# Computed effects of sequence changes in a minibinder against an archease domain

The target was the archease domain-containing protein from Encephalitozoon.

Target sequence: MQGTSHTAMRATAGKSLESIEFLDHPADIQMHCTASSLPELYEVAIKGMMSCSVRISATDRRLGRVELSETSDEMNMVGLLTHFMDLMYGEGLVVTEAAVLLRNGLLVCDYAVTSGSRCQSLCEIKAVTLCGLRVFEEDGIFHLYCIFDV
Starting binder sequence, the initial baseline: MVEVERDEEGLYVRADRFLIYWRPGETVKHDLDNPEEFTDEDFDLFFAARKALQRAVEAEEAQ

Predicted starting complex, target first:
């Protein structure tokens, strides 16, 4: 059973087909990531967030580590992305590599950072939001949807 | 070259500048030799080794 029509909205009123609505939307970036495993999904998400916020010119790297044990994969995602956002804006350190291990709800991320002074800022992320935040597996593929407040 | 090995306590990867290891019931850990002096190649090898160990730990715990 392949491609079939989706629900299409049809308006046949003779007078009111033209309309304008100003909707309340955040001026934000929505990111969708996929990976073959949950640990890799976290790693891809870090790369995605950094790629929209900064152009990296890596020199003089150093290692760091963060550990998280949140109640859900979504909350681990927010915690992890927020950690790197805080490093970038609070300490001027830009993540260049990350390796995530998950076991029994404990997330351990080993990472490398470089000085942001040699990196070009692309946009400023104000927050990793909970809006539209989903982490799920479908057909063996792990998915993340999240929205950055910019 | 990166090889994940096993001893009586768990899994490990040893290279010139680092040891990365894991024991059942614990987090992954590492010992570093002068990390301030790591070259780009040392960092690349470290992350390749860390990911290789991570895959082995995941395979171990799936059993």
């Amino acid at each position: 059973m392949q491609g079939t029509s989706h629900t299409a909205m049809r308006a046949t009123a003779g007078k009111s087909l033209e309309s304008i609505e100003f909707l309340d939307h955040p001026a934000d970036i929505q990111m969708h990531c996929t990976a073959s495993s949950l640990p890799e999904l976290y790693e891809v998400a870090i790369k995605g967030m950094m790629s929209c916020s900064v152009r990296i010119s890596a020199t003089d790297r150093r290692l760091g580590r963060v550990e998280l044990s949140e109640t859900s994969d979504e909350m681990n995602m927010v915690g992890l992305l927020t950690h790197f956002m805080d490093l970038m804006y609070g300490e001027g350190l830009v993540v260049t590599e990350a390796a995530v291990l998950l076991r029994n709800g404990l997330l351990v991320c080993d990472y490398a950072v470089t000085s942001g002074s040699r990196c070009q800022s692309l946009c400023e992320i104000k927050a990793v939001t909970l809006c539209g935040l989903r982490v799920f597996e479908e057909d063996g593929i792990f998915h993340l949807y999240c929205i950055f407040d910019v | 070259m990166v090889e994940v090995e096993r001893d009586e306590e768990g899994l490990y990867v040893r290279a010139d500048r680092f040891l990365i290891y894991w024991r059942p019931g614990e987090t992954v850990k590492h010992d570093l030799d002068n990390p301030e002096e790591f070259t780009d190649e040392d960092f690349d090898l470290f992350f390749a080794a860390r990911k290789a160990l991570q895959r082995a730990v995941e395979a171990e715990e799936a059993q």

Nothing here was measured: structures were computed, and the effect of each sequence change was inferred from how favorably a structure-prediction model rated the resulting interface.

## The binder helix and its charged edge

The first variant combined K29Q and Q54V. Binder Lys29, in strand 3, only grazed target Arg65. Binder Gln54, in helix 1, lay against target Leu101, and its side chain hydrogen-bonded with the backbone of Val100. With both mutations adopted, the target was predicted to be held more weakly, and the baseline stayed as it was. Val54 still covered Leu101 but lost the hydrogen bond, as expected of a nonpolar side chain. Gln29 touched Arg65 as faintly as before.

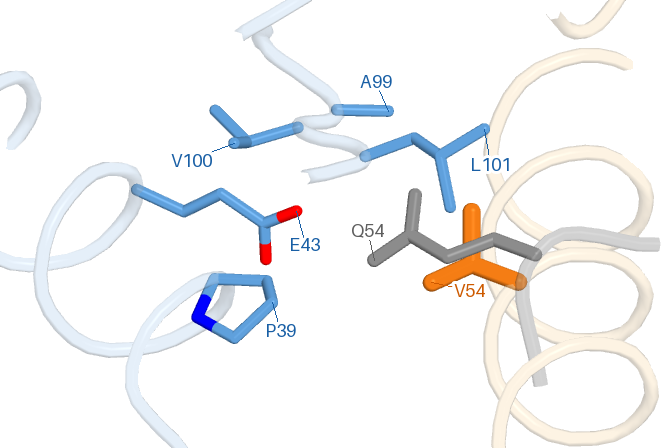
Close-up of Q54V with target residues Pro39, Glu43, Ala99, Val100 and Leu101; the old side chain is gray, the new one orange and the target's residues blue. Throughout, dashed lines are the polar contacts of just the one model drawn; some don't hold up in repeat predictions, and the text doesn't count them.

The next variant carried K51F alone. Binder Lys51, in helix 1, formed a salt bridge with target Glu43 and rested against Ala99. Predicted affinity for this variant went down, so the baseline was kept. Phe51 still met Ala99 but no longer paired with Glu43, probably because it carries no charge. Nearby, Phe47 lost its contacts with Ala98 and Ala99.

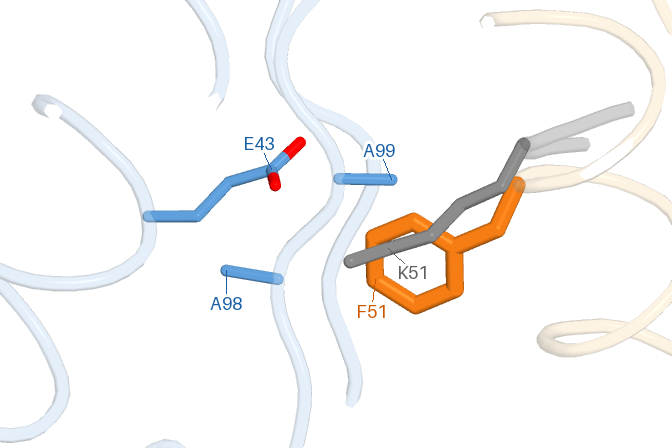
Close-up of K51F with target residues Glu43, Ala98 and Ala99.

E26N, F46L and E61D were then tried together. Binder Glu26, in a loop, made faint contact with target Arg103. In helix 1, Phe46 covered Leu63, and Glu61 both packed against Arg103 and formed a salt bridge with it. What happened to modelled binding was that it went down; none of the three was carried forward. Leu46 kept Leu63 and Asp61 kept the salt bridge, but Asp61 lost its packing, plausibly because it is shorter. The separate contributions could not be told apart.

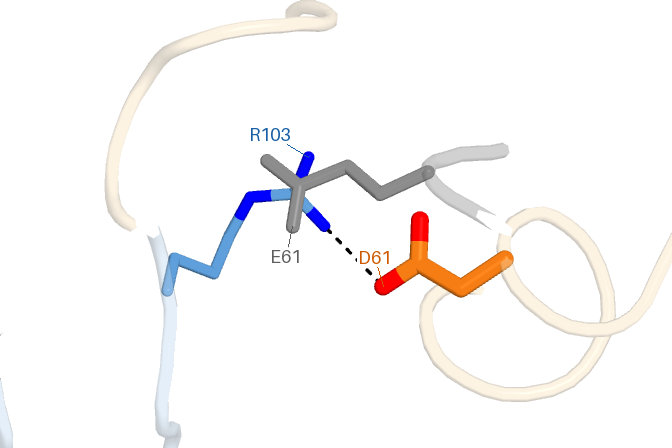
Close-up of E61D with target residue Arg103.

D44E and F46Y changed two helix 1 positions. Binder Asp44 formed a salt bridge with target Arg61, although it also sat near the like-charged Glu97, and Phe46 covered Leu63. Together the mutations yielded a binder that, compared to the baseline, was predicted to grip the target less firmly, and the baseline was unchanged. Glu44 only brushed Arg61 and Glu97, and Tyr46 had no steady contact. Loss of both the charge pairing and the nonpolar contact may have contributed.

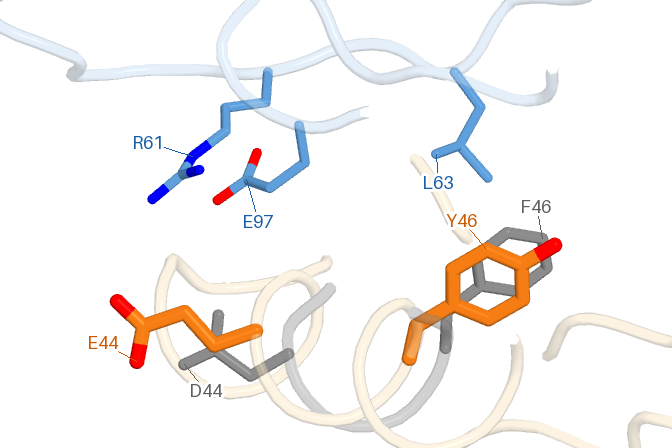
Close-up of D44E and F46Y with target residues Arg61, Leu63 and Glu97.

## The Arg103 edge

E26S was tested by itself. Binder Glu26, in the loop before strand 3, made only faint contact with target Arg103. The consequence for predicted binding was that it held, and the baseline was retained. Ser26 touched Arg103 just as faintly, which suggests that this side chain contributed little.

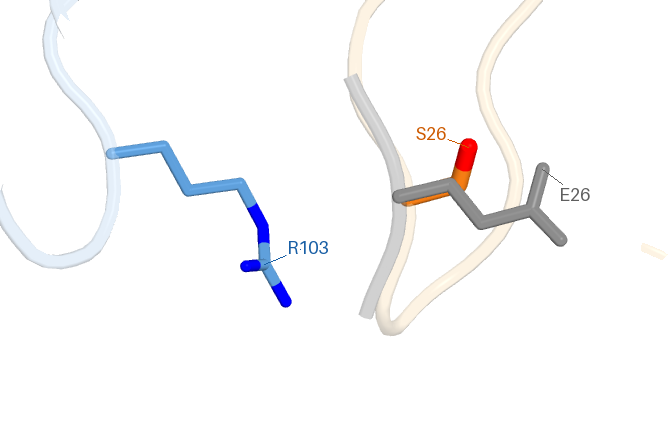
Close-up of E26S with target residue Arg103.

E58Q lay near the end of helix 1, where binder Glu58 grazed target Pro39 and Leu101. With this mutation adopted, the target was predicted to be held about equally tightly, and the baseline did not change. Gln58 settled against Leu101 and hydrogen-bonded with the backbone of Leu102. The contacts do not explain why these additions brought no predicted gain.

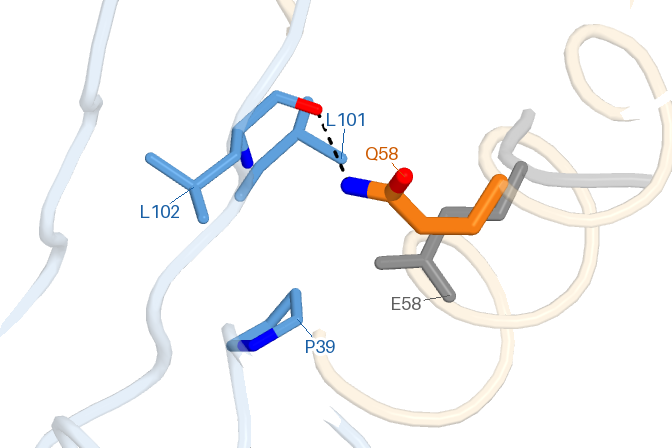
Close-up of E58Q with target residues Pro39, Leu101 and Leu102.

## Phe47 and the surrounding helix

The next variant joined E26K, F47L and R50L. Glu26 had only its faint contact with Arg103. Binder Phe47, in helix 1, was surrounded by target Leu63, Glu97, Ala98, Ala99, Asp110, Tyr111 and Ala112. One helical turn on, Arg50 rested against Ala99, formed a salt bridge with Asp110 and hydrogen-bonded with the backbone of Val108. Predicted affinity went down by a large margin, and the baseline stood. The model could no longer place the binder reliably, so no new contacts can be interpreted. Leucine is smaller than phenylalanine and, unlike arginine, uncharged; either loss could have mattered.

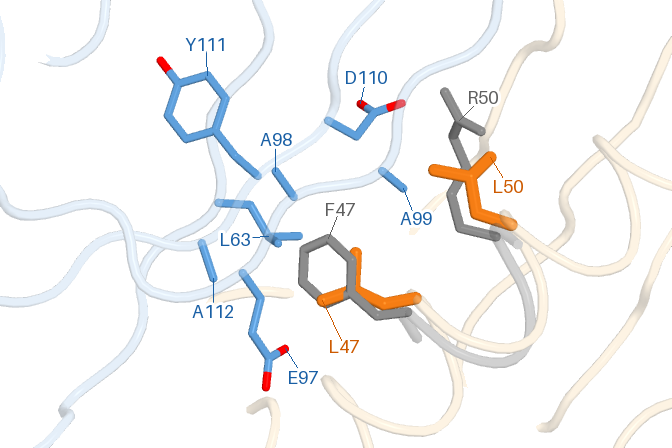
Close-up of F47L and R50L with target residues Leu63, Glu97, Ala98, Ala99, Asp110, Tyr111 and Ala112.

F43L, F46M and E61T followed, all in helix 1. Binder Phe43 lay across target Arg61, Arg62 and Leu63; Phe46 covered Leu63; Glu61 packed against and paired with Arg103. What happened to predicted binding was a steep fall, and the baseline was kept. Leu43 lost Arg62, Met46 retained Leu63, and Thr61 only skimmed Arg103. Uncharged threonine could not replace the salt bridge, but this alone may not account for so large a drop.

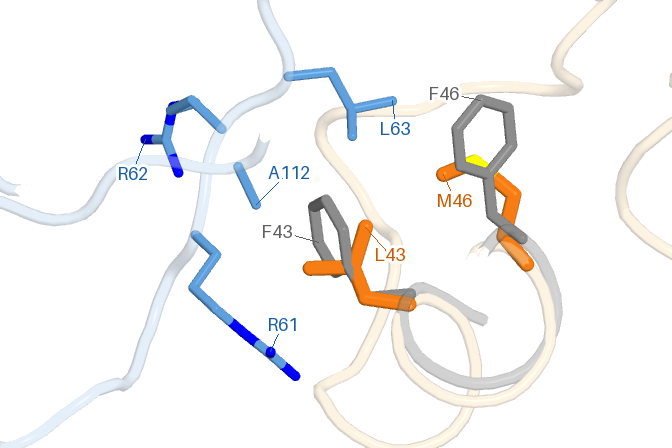
Close-up of F43L and F46M with target residues Arg61, Arg62, Leu63 and Ala112.

K29G, F43V and Q54R were combined next. Lys29 grazed Arg65, Phe43 covered Arg61, Arg62 and Leu63, and Gln54 met Leu101 and hydrogen-bonded with Val100's backbone. The three yielded a binder that, compared to the baseline, was predicted to grip the target more firmly, and all three were carried forward. Arg54 kept both glutamine contacts, added Pro39 and formed salt bridges with Glu40 and Glu43. Its positive charge probably suited this acidic patch. Val43 retained only Arg61, while Gly29 still made faint contact with Arg65. The share owed to each mutation remains unknown.

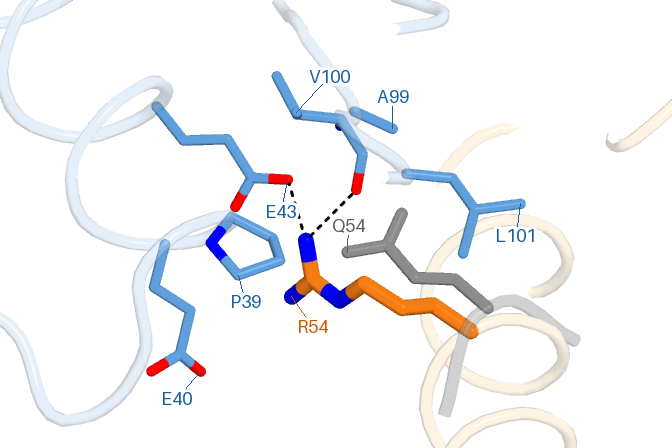
Close-up of Q54R with target residues Pro39, Glu40, Glu43, Ala99, Val100 and Leu101.

G25F and F47W were then introduced. The backbone of binder Gly25, in the loop before strand 3, hydrogen-bonded with target Asn104, while Phe47 kept its broad contact from Leu63 to Ala112. For this pair the reported consequence was that predicted binding worsened greatly, and the baseline remained. No reliable placement was obtained. Both new side chains are bulkier than the old ones, so crowding is a possible cause, though the variant does not show at which position.

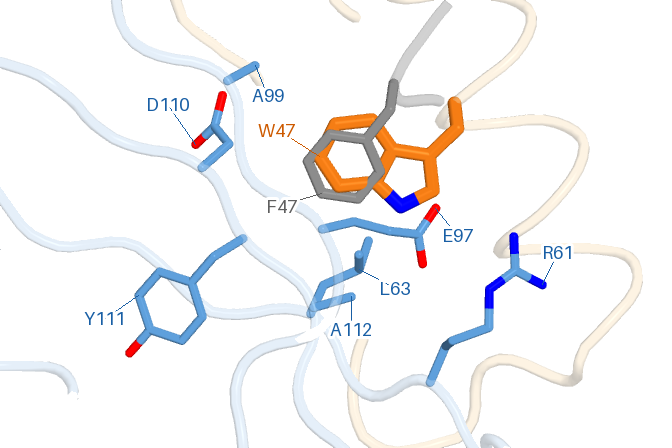
Close-up of F47W with target residues Arg61, Leu63, Glu97, Ala99, Asp110, Tyr111 and Ala112.

## The Val28 loop and strand 3

V28Q, F38Y and F46V spanned two loops and helix 1. Binder Val28 lay against target Leu101 and Val108, and its backbone hydrogen-bonded with Arg65. Phe38 covered Leu63, and Phe46 touched Leu63 and Asp110. With these mutations adopted, the target was predicted to be held far more weakly; the baseline was unchanged. Gln28 merely skimmed Arg65 and Leu101, Tyr38 kept Leu63, and Val46 had no steady contact. A polar side chain at 28 and a smaller one at 46 may both have cost nonpolar contact.

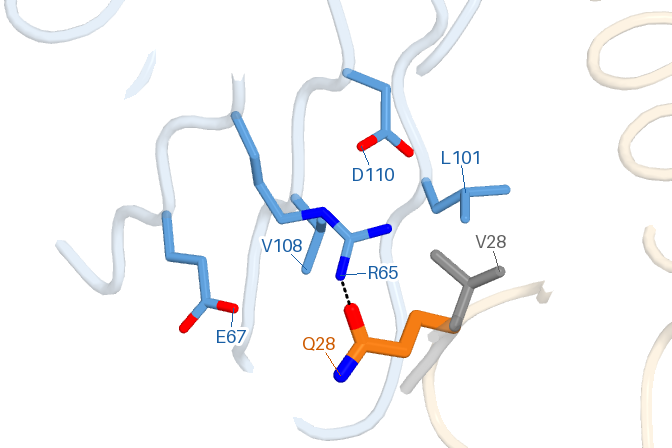
Close-up of V28Q with target residues Arg65, Glu67, Leu101, Val108 and Asp110.

G29Y and H30A altered strand 3. Binder Gly29 brushed target Arg65, and His30 hydrogen-bonded with Asp110. Predicted affinity for the variant went down, and neither mutation was kept. Tyr29 gained nothing beyond the same faint contact, and Ala30 lost the hydrogen bond, touching Arg65 only lightly. The contacts do not settle which change was responsible.

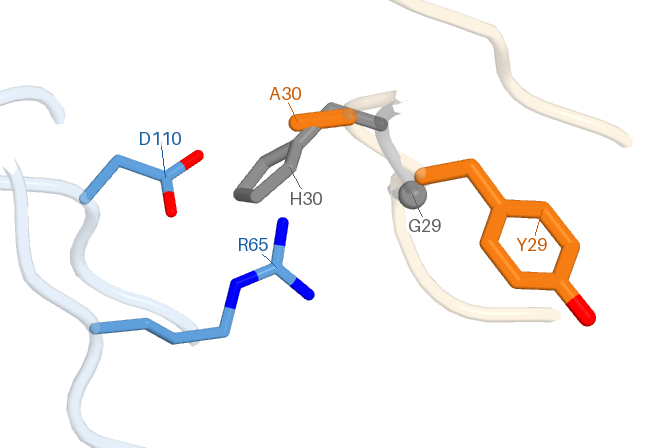
Close-up of H30A and G29Y with target residues Arg65 and Asp110.

## The central helix face

F47I, R54H and R55A were made together in helix 1. Phe47 held its wide set of target contacts, Arg54 paired with Glu40 and Glu43, and Arg55 had no steady contact. What happened to modelled binding was that it dropped sharply, leaving the baseline in place. Ile47 reached only Glu97 and Tyr111. His54 kept Leu101 and the bond with Val100's backbone, but not the salt bridges. The smaller, nonaromatic side chain at 47 probably filled less of the site, although the effects were not separated.

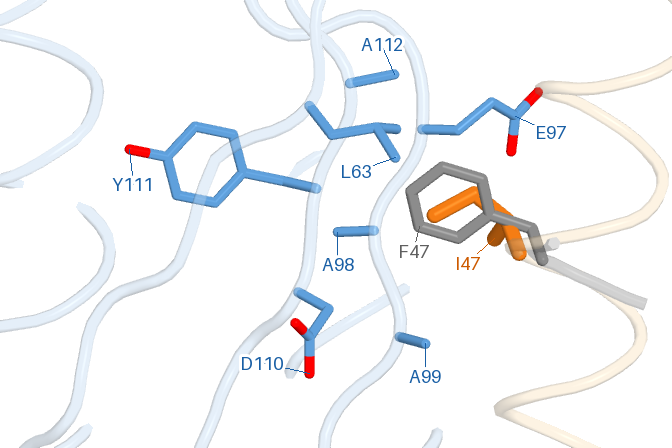
Close-up of F47I with target residues Leu63, Glu97, Ala98, Ala99, Asp110, Tyr111 and Ala112.

R54Y tested position 54 alone. Binder Arg54 touched target Pro39 and Leu101, formed salt bridges with Glu40 and Glu43, and hydrogen-bonded with Val100's backbone. The mutation yielded a binder that, compared to the baseline, was predicted to grip less firmly, so Arg54 stayed. The binder shifted on the target; Tyr54 covered Ala99, Val100 and Leu101 and hydrogen-bonded with Asp110. The likely cost was the lost charge pairing, which tyrosine could not supply.

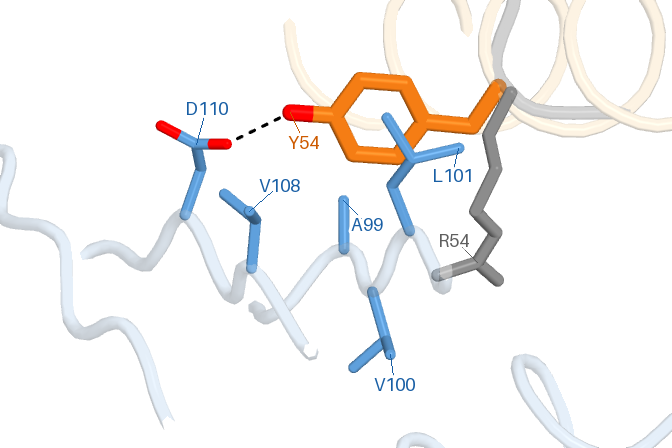
Close-up of R54Y, with the old binder laid onto the new pose and target residues Ala99, Val100, Leu101, Val108 and Asp110.

R50W was also tested alone. Binder Arg50 rested on target Ala99, paired with Asp110 and hydrogen-bonded with Val108's backbone, but lay near the like-charged Arg65. The consequence reported for this mutation was that predicted binding improved, and Trp50 joined the baseline. It covered Ala99, Val100, Leu101 and Asp110 and hydrogen-bonded with Asp110. The large aromatic surface probably compensated for the lost salt bridge.

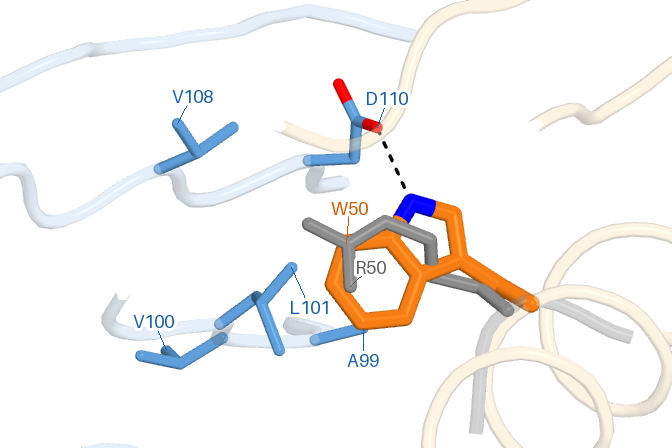
Close-up of R50W with target residues Ala99, Val100, Leu101, Val108 and Asp110.

H30T and K51F were combined on this new baseline. Binder His30, in strand 3, hydrogen-bonded with target Asp110; Lys51, in helix 1, paired with Glu43 and touched Ala99. With both adopted, the target was predicted to be held more tightly, and both were carried forward. Thr30 made only light contact with Arg65 and Asp110, while Phe51 lay against Glu43 and Ala99. K51F had looked unfavorable in the starting design; Arg54, now present, may have made Lys51's charge less necessary. The pair does not reveal which mutation helped.

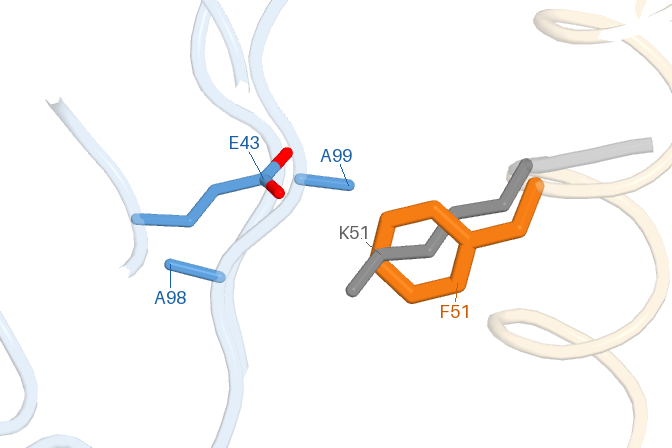
Close-up of K51F with target residues Glu43, Ala98 and Ala99.

W50I and V57I followed in helix 1. Trp50 covered Ala99, Val100, Leu101 and Asp110 and hydrogen-bonded with Asp110; Val57 only grazed Arg103. Predicted affinity went down, and the baseline was kept. Ile50 retained Ala99 and Asp110 but lost the other contacts and the hydrogen bond, consistent with its smaller, nonpolar side chain. Ile57 had no steady contact.

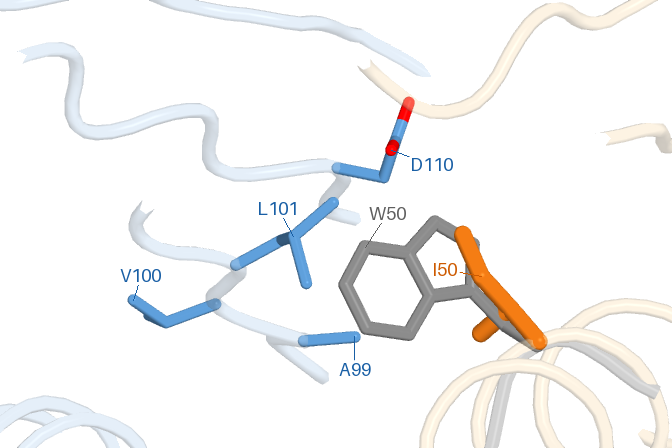
Close-up of W50I with target residues Ala99, Val100, Leu101 and Asp110.

## Position 47 and the Thr27 loop

F47T isolated position 47, where binder Phe47 still met target Leu63, Glu97, Ala98, Ala99, Asp110, Tyr111 and Ala112. What happened to predicted binding was a large fall, and Phe47 was retained. The binder adopted a different placement in which Thr47 contacted and hydrogen-bonded with Arg65 and Asp110. These polar contacts probably could not replace the broad nonpolar and aromatic surface.

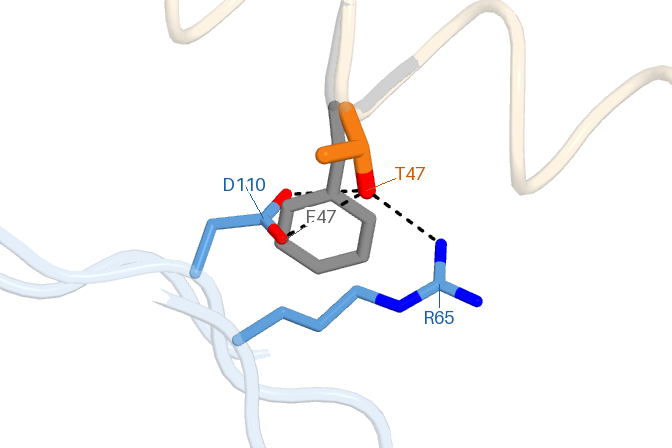
Close-up of F47T, with the old binder laid onto the new pose and target residues Arg65 and Asp110.

T27R changed the loop before strand 3, where binder Thr27 lay against target Arg103, Leu106 and Val108. The mutation yielded a binder that, compared to the baseline, was predicted to grip the target far less firmly, and the baseline stood. The binder shifted, leaving Arg27 near the like-charged Lys47 of the target. Arginine's greater size and positive charge probably both suited this site poorly.

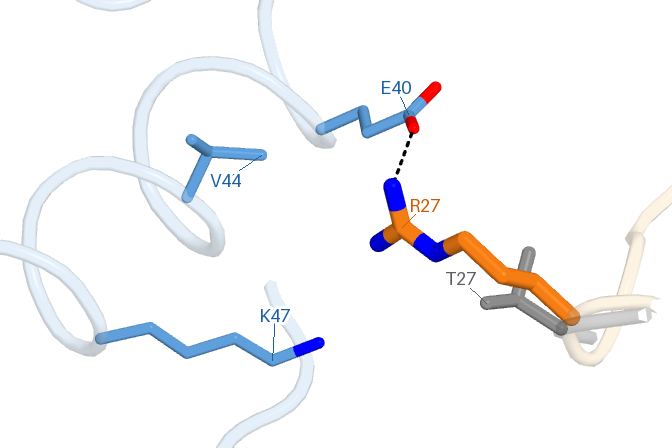
Close-up of T27R, with the old binder laid onto the new pose and target residues Glu40, Val44 and Lys47.

## The best design

The best design overall carried K29G, H30T, F43V, R50W, K51F and Q54R, and its predicted binding was far better than that of the starting design.

Final binder sequence: MVEVERDEEGLYVRADRFLIYWRPGETVGTDLDNPEEFTDEDVDLFFAAWFALRRAVEAEEAQ

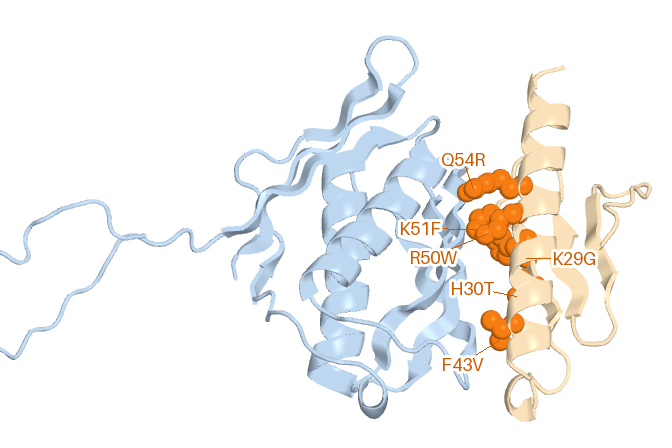
The whole final complex, with the target in pale blue, the binder in pale orange and the side chains that differ from the start as orange spheres.

## What this target favors in a binder

The predictions favored a broad aromatic side chain at the center of the helix. Phe47 filled the site between Leu63 and Ala112; threonine alone was much worse there, and leucine, isoleucine and tryptophan appeared only in much weaker combinations. At position 50, tryptophan outperformed arginine, covering Ala99 to Leu101 while bonding with Asp110.

Beside this center, the predictions favored a positive charge at position 54, facing Glu40 and Glu43. Arginine did better than tyrosine in a direct comparison. Phenylalanine at 51 depended on context: it was unfavorable in the starting design but part of a favorable pair later.

At the edges, small Thr27 was strongly preferred over arginine near Arg103, Leu106 and Val108. Asp44 and Glu61 paired with Arg61 and Arg103, and Phe46 covered Leu63; changes at these three positions accompanied weaker predictions, but always in combinations. Positions 26 and 58 tolerated serine and glutamine, respectively.

The predictions therefore advise against shrinking the central aromatic residues, placing positive charge at position 27, or giving up the charge pairing at position 54.